# Nanobody design against a Nocardioidaceae PKD domain-containing protein

The target is a PKD domain-containing protein from Nocardioidaceae.

Target sequence: MAETIVESMPLVRPTVNMAPKPPLMTYVGLPTWLWVGEDQWSNVTGSATIGNTTVTVVAEPIRVTWDLGDGMETCTSAGRKWQQGMSSDEQTDCSYAFQHVSDFEPDGVFKVTAVISYAVNWTCSGTCLSAAGTLGEVPGFTSEATTIQVGERQSVVIR

Starting nanobody, numbered sequentially along the chain: EVQLVESGGGLVQAGGSLRLFCAASGFTVSDYSVSWLRQAPGKRREWVALITSVGIIFYADSVKDRFTISRDNAKNTVSLQMNSLKPEDTAIYFCARPESKGRNNRGGEYAYWGQGTQVTVSS

The two are predicted to dock like this:
């Protein structure tokens, strides 16, 4: 029963958000902020009842896995939305500093995707063999790809 | 032709209740998963509730214990009973159906949408 509920569960296909926001480019060594929408970072609960037995399944988001083309980043939160006007010393718990320029990638860009993973637990009430259990971790849908151009900052020496 | 038509929206005070209806035509409502989604001004459309063809029910955490989805097969409708409404529930509410029958739904991918019904919750 719990497995059937999980198979039907409407898990999220997240939206990729970054700062700097494409088509603006980012630079090697510059922390690029990563986040998903607040509405995409929430529990999903489902239930079914047969006779005196009710099974409730809860899927809780526990991480976002980012594939940045240049590397991978795992964040244990939705990230922090960047807003115009933030000072340069604002920080986030979810960022990635690219190590390579994108010039040699197809079309001169990296492709970025995100997947939210869920911890899935169940409870049973009424006439039950077990009161609770886990189904482990279940990935949601992979986001659409977002492209980002990565360059190098040039230093200018002024005398 | 597959059509979905929402009704029952309106203006209500915080703490109040509304019942939304989704009238389906061109398909049997019990053959598919049907979802309610909502879109607040300036925000992305978000999923609210789902009833599957076999009657399994899912809710978003923000509406669990306040909203109840149900299906009336004789009237070919899906309903959303909304209780304890809050200003943040203000949105256009849509019902939606996936392209395919059965178990291939993971949610979030809908082929047919209604025009939506406005729900406004005043403080």

All structures here are computed, and every effect on binding is a prediction drawn from them, not a measurement.

1. Owing to F58→I, the complex is predicted to weaken sharply. In the starting nanobody, which serves as the first template, F58 of CDR2 lies against target residues I5, S8, M9, P10 and G46, bridging a helix, a loop and a strand. With isoleucine there, the binder cannot be placed reliably on the target. A smaller, branched side chain probably cannot cover the surface that the flat ring spans, and the template keeps F58.

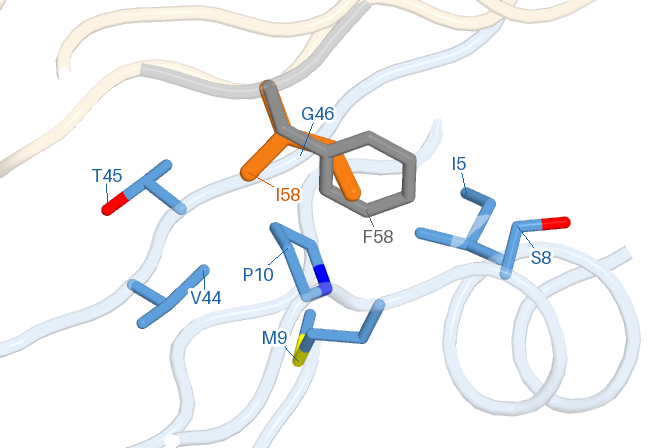
F58→I laid onto the template's pose near target I5, S8, M9, P10 and G46, with the old side chain gray, the new one orange and the target's residues blue. Dashes in these pictures mark polar contacts in a single prediction; the text follows the consensus of the predictions, so the two can differ.

2. The binder with G107→L is predicted to bind about as well as the template. G107, in CDR3, only grazes target P10, L11 and F141, whereas the leucine rests against target P10 and V12. There appears to be room for a hydrophobic side chain here, but filling it brings no clear benefit, and the change is not kept.

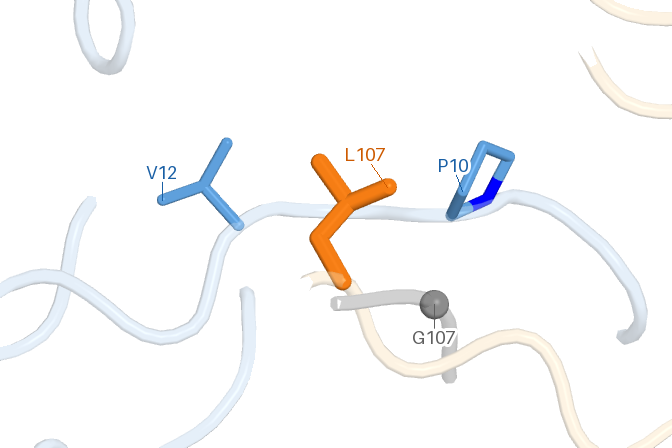
G107→L beside target P10 and V12, with the template laid onto the variant's pose.

3. F58→S renders the binder far less potent in its predicted binding. The ring's contacts with target I5, S8, M9, P10 and G46 give way to a model with no dependable binding position. Serine is small and polar, so it presumably leaves this largely nonpolar patch uncovered. The template is unchanged.

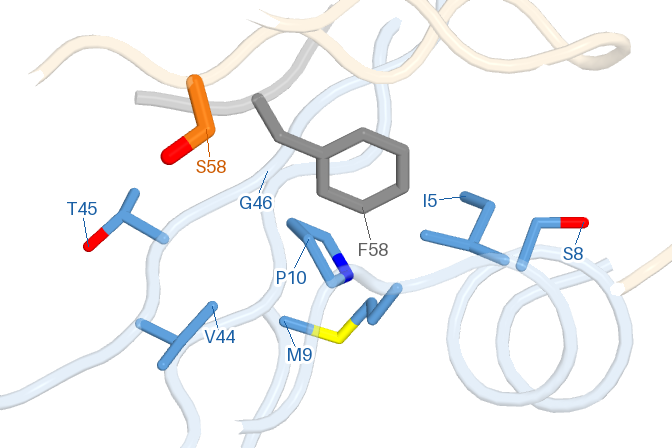
F58→S among target I5, S8, M9, P10 and G46.

4. With F58→L, the modelled complex becomes much weaker. Leucine preserves the hydrophobic character of F58, yet the variant has no trustworthy placement on the patch around target M9 and P10. This suggests that hydrophobicity alone is not enough, and that the breadth or flatness of the ring matters. F58 stays.

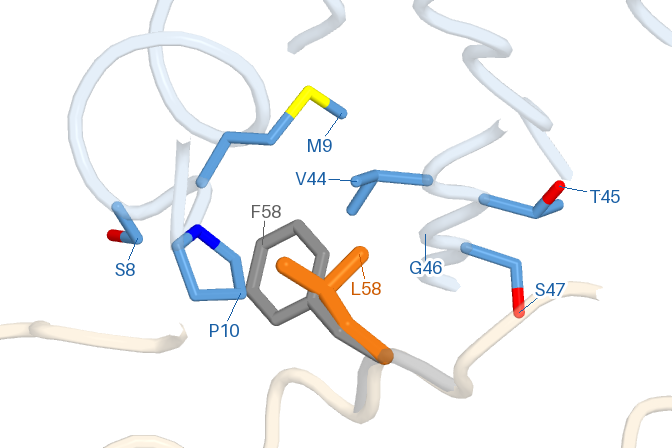
F58→L laid onto the template's pose near target S8, M9, P10 and G46.

5. The binder with R106→D is comparable to the template in predicted affinity. R106, in CDR3, leans on target F141, while the shorter aspartate gives up that contact and merely brushes target R13. Binder E109 also comes close to the like charge of target E144. Since even a charge reversal makes little difference, position 106 seems to contribute little, and the template retains arginine.

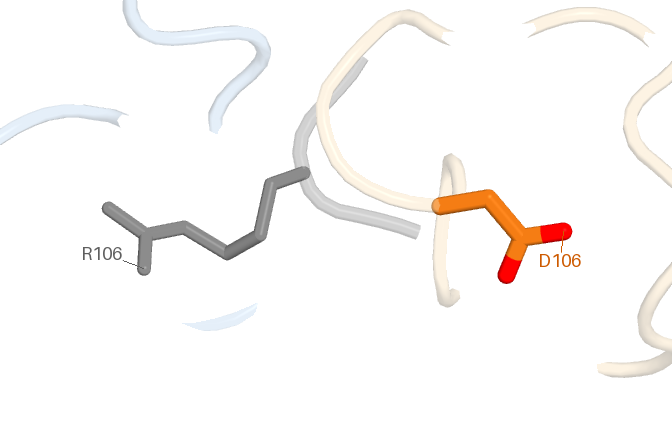
R106→D with the template laid onto the variant's pose and no target residue near enough to draw.

6. F58→H is predicted to make the nanobody a far weaker binder. Histidine offers a flat aromatic ring, but the model finds no convincing arrangement to replace the packing of F58 between target I5, P10 and G46. Its five-membered ring is likely too small or too polar for that surface. The change is dropped.

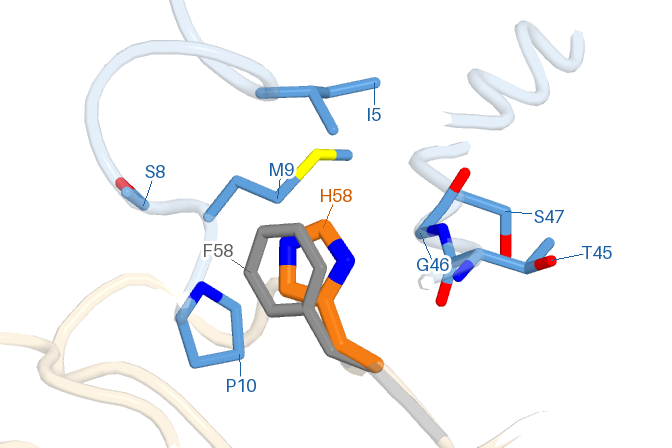
F58→H laid onto the template's pose near target I5, S8, M9, P10 and G46.

7. Owing to I57→L, the complex is predicted to strengthen. Before and after the change, this CDR2 residue hydrogen-bonds through its backbone to the backbone of S47, in a target strand. Such a bond needs no particular side chain, and the unchanged contact does not explain the gain. The variant with L57 becomes the template.

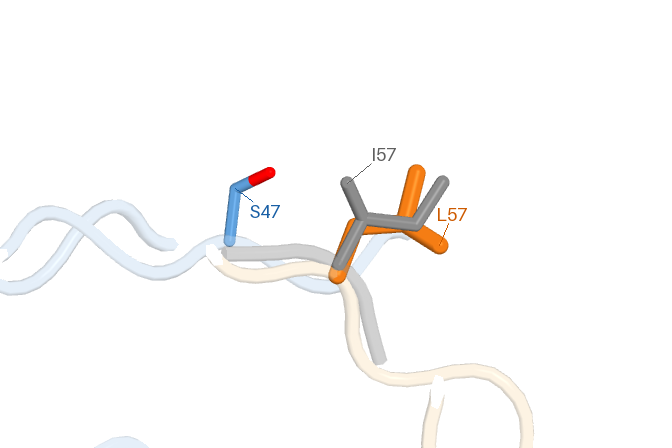
I57→L next to target S47.

8. The binder with F58→Y is predicted to bind far more strongly than the template. Tyrosine keeps the ring's packing against target I5, S8, M9, P10 and G46, and adds a hydrogen bond to the backbone of target I5. The two side chains differ only by a hydroxyl, so the likely explanation is a polar anchor gained at no cost in fit. The template now carries I57→L + F58→Y.

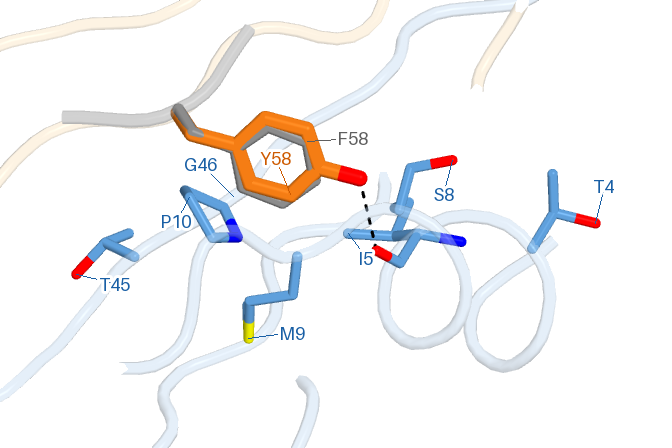
F58→Y among target T4, I5, S8, M9, P10 and G46.

9. L50→I leaves the binder less potent at binding the target in the model. Both side chains at this CDR2 position sit against target P10, so no lost contact accounts for the decline. Isoleucine branches at the β-carbon, closer to the backbone than leucine does, and that shape may fit the site less comfortably. L50 is retained.

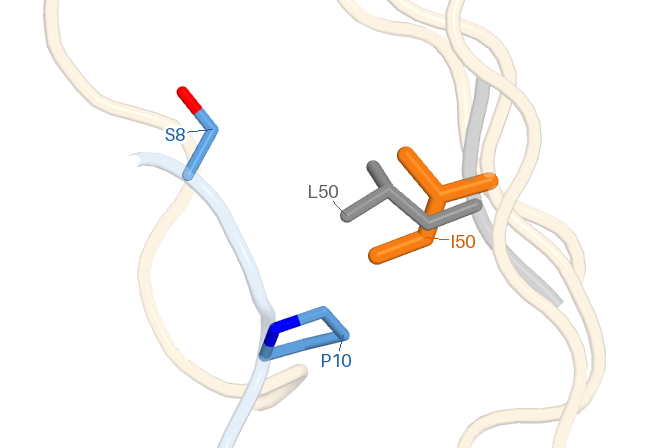
L50→I beside target S8 and P10.

10. As a result of Y58→V, the predicted complex weakens greatly. Valine has neither the ring that covers target S8, M9 and P10 nor the hydroxyl to reach the backbone of target I5, and the binder's position becomes uncertain. As with isoleucine earlier, a compact aliphatic group appears unable to span the site. The template keeps Y58.

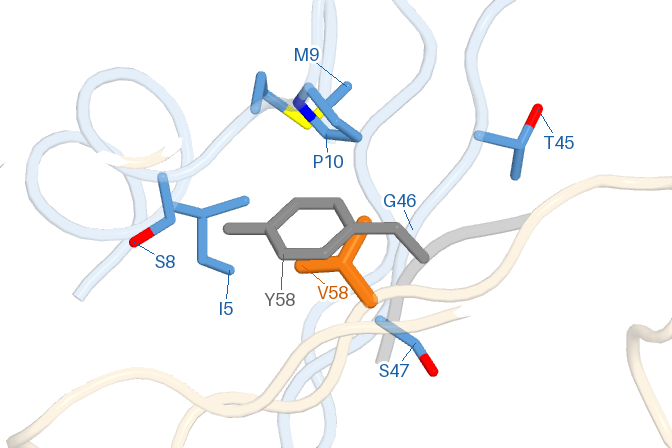
Y58→V among target I5, S8, M9, P10 and G46.

11. The binder with I56→M is a weaker predicted binder than the template. I56, in CDR2, nestles against T4 and I5 of the target helix and A48 of the target strand. Methionine holds on to the helix but loses A48, while binder R106 picks up contacts with target P10 and V12. The flexible methionine may wedge between helix and strand less well, and the new CDR3 contacts evidently do not make up for it. I56 stays.

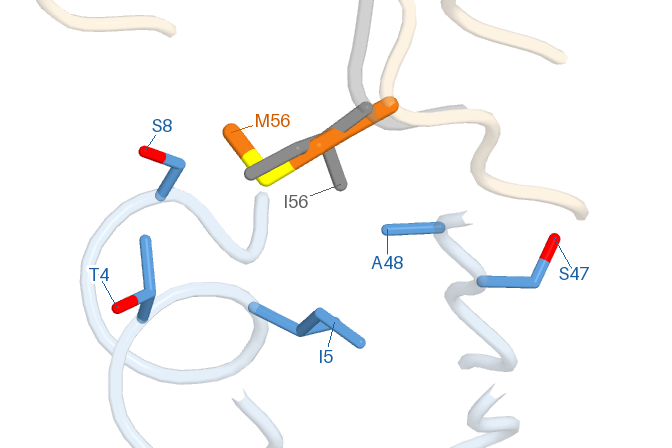
I56→M near target T4, I5, S8, S47 and A48.

12. Y58→N is expected to render the binder much less potent. The tyrosine's packing and its hydrogen bond to target I5 are replaced by a complex that cannot be modelled with any assurance. Asparagine can form hydrogen bonds, but it is probably too short to reach the same partner and offers little nonpolar surface. The change is not adopted.

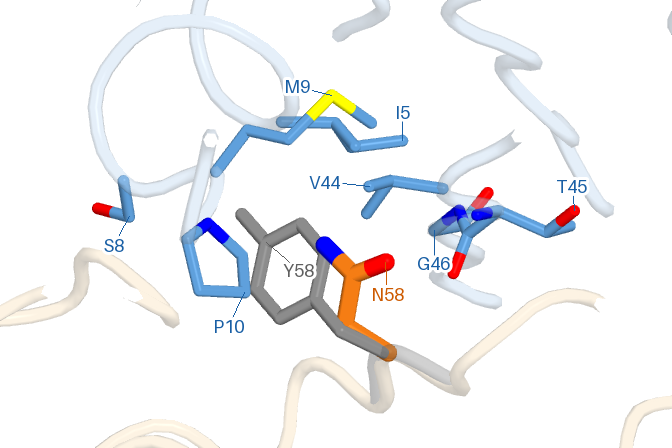
Y58→N laid onto the template's pose near target I5, S8, M9, P10 and G46.

13. Owing to E109→F, the computed complex is far weaker. In the template, E109 of CDR3 forms a salt bridge with target R13, although it also lies near the negative charge of target E144. Phenylalanine removes both electrostatic interactions and simply lies against R13. The salt bridge seems to be worth much more than the new packing and the relief from repulsion together, and E109 remains.

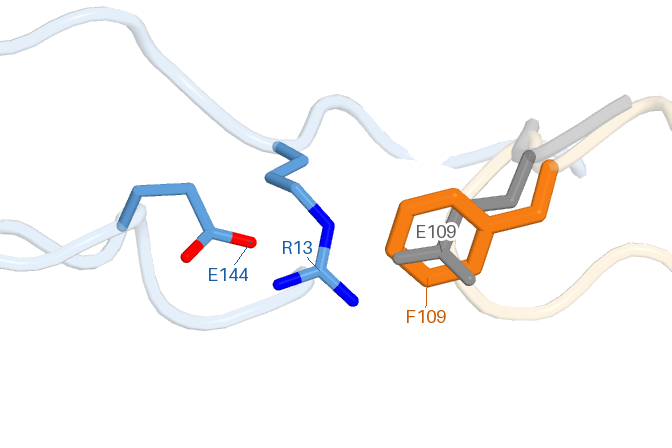
E109→F with target R13 and E144.

14. The binder with L50→V falls below the template in predicted affinity. Where leucine presses against target P10, the shorter valine hardly reaches it. Lost packing cannot be the whole account of this position, because isoleucine keeps that contact and also fares worse. The β-branching that the two share is a plausible common cause. The template is unchanged.

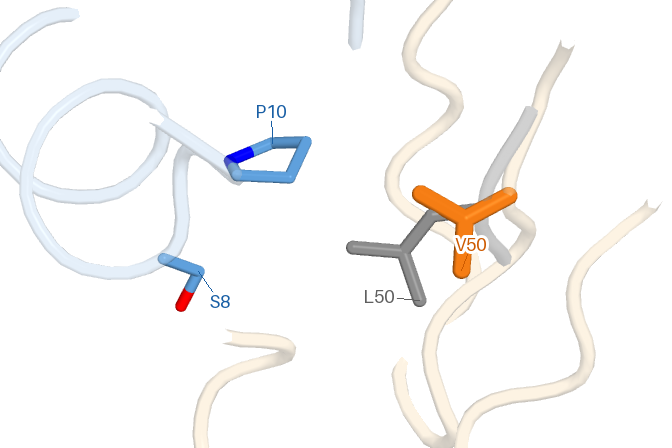
L50→V beside target S8 and P10.

15. Y58→L makes the binder far less potent in its modelled binding. Leucine cannot reproduce the tyrosine's hydrogen bond to target I5 or its flat face against target M9 and P10, and no reliable binding mode emerges. This matches the fourth variant, so L57 next door does not seem to ease the need for the ring. Y58 is kept.

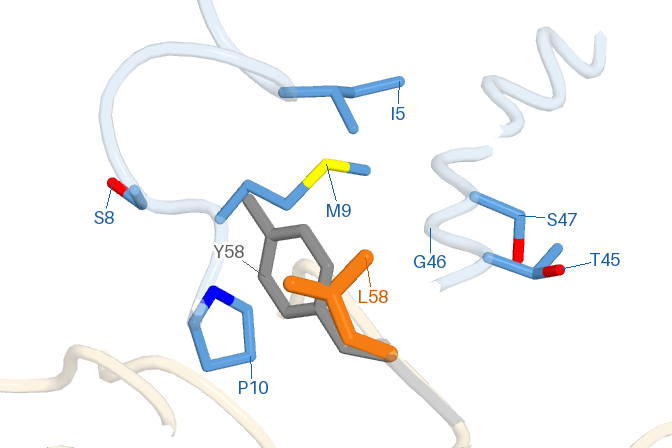
Y58→L laid onto the template's pose near target I5, S8, M9, P10 and G46.

16. With L50→D, the complex is predicted to stay about as strong as before. Aspartate makes only glancing contact with target P10, against which leucine packs, but binder Y58 gains a hydrogen bond to the backbone of target M9. That bond may offset the lost packing. Aspartate also lacks a β-branch, which fits the idea that shape matters more here than hydrophobicity. The template still carries L50.

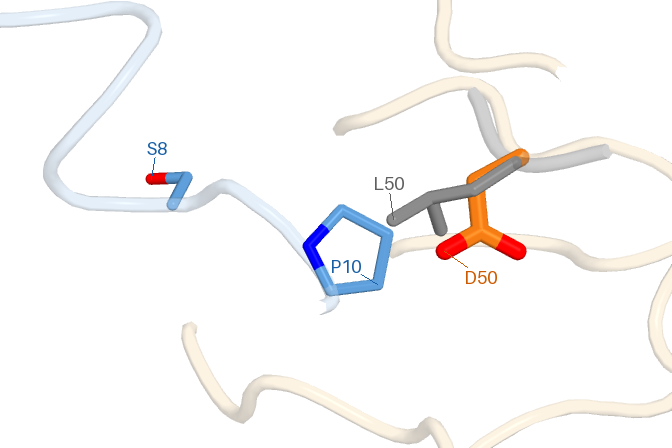
L50→D beside target S8 and P10.

17. The binder with V54→D is a stronger predicted binder than the template. Neither residue at this CDR2 position makes a lasting contact with the target, so the contacts leave the gain unexplained. Aspartate might suit the loop's conformation or its exposure to solvent, but that is conjecture. D54 joins L57 and Y58 in the template.

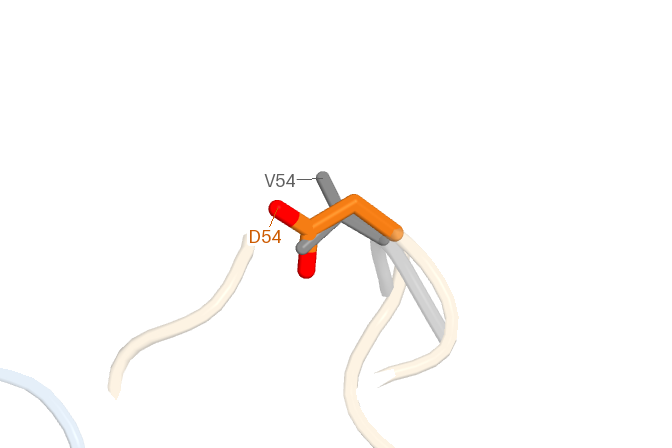
V54→D, with no target residue near enough to draw.

18. Y59→V renders the binder neither clearly more nor less potent in its predicted binding. Tyrosine and valine at this CDR2 position make the same main-chain hydrogen bond with the backbone of target T45. The contribution seems to come from the backbone, which would explain why this ring is dispensable while its neighbor at 58 is not. The template keeps Y59.

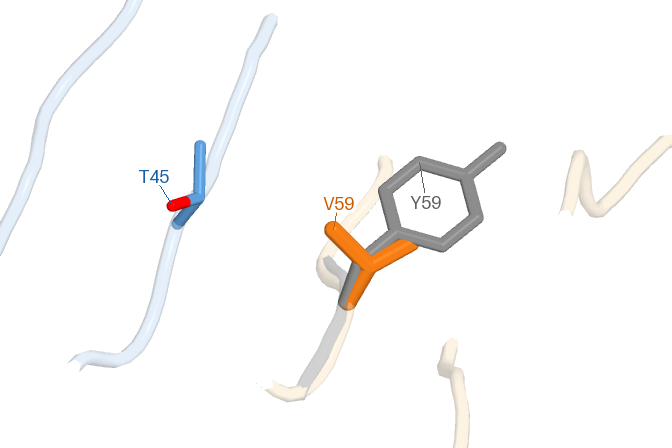
Y59→V next to target T45.

The best design overall carries V54→D + I57→L + F58→Y. It is predicted to bind far better than the starting nanobody, and its interface is modelled with confidence.

Final sequence: EVQLVESGGGLVQAGGSLRLFCAASGFTVSDYSVSWLRQAPGKRREWVALITSDGILYYADSVKDRFTISRDNAKNTVSLQMNSLKPEDTAIYFCARPESKGRNNRGGEYAYWGQGTQVTVSS

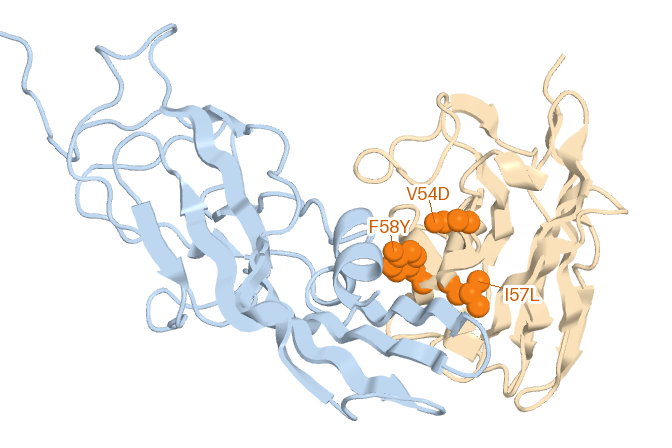
The whole final complex, with the target pale blue, the binder pale orange and the changed side chains D54, L57 and Y58 as orange spheres.

The predictions favor, above all, a six-membered aromatic ring at binder position 58, covering target I5, S8, M9, P10 and G46. Tyrosine is the best residue tried, probably because it also bonds to the backbone of target I5. On either side, binder residues 57 and 59 pair through their backbones with target S47 and T45. Leucine is favored over isoleucine at 57, while tyrosine and valine serve about equally at 59.

Around that center, the models prefer isoleucine to methionine at 56, where it meets target T4, I5 and A48, and they favor a glutamate at 109 that can pair with target R13, although that salt bridge is not among the final model's steady contacts. Position 50 accepts leucine or aspartate, and aspartate is favored at 54 for no evident interface reason. The changes tried at 106 and 107 make little difference.

The framework completes the final modelled interface. Binder R44 forms a salt bridge with target D39, W47 lies against target P10 and V44, D61 makes a backbone hydrogen bond with target N43, and K64 rests on target T45. In CDR3, R103 touches target S8, in place of its initial salt bridge with target E7. None of these positions is varied, so their preferences are unknown.

The changes to avoid, on these predictions, are aliphatic, small polar or histidine side chains at 58 and phenylalanine in place of the charge at 109, all of which cost heavily. Isoleucine or valine at 50 and methionine at 56 carry smaller but clear predicted penalties.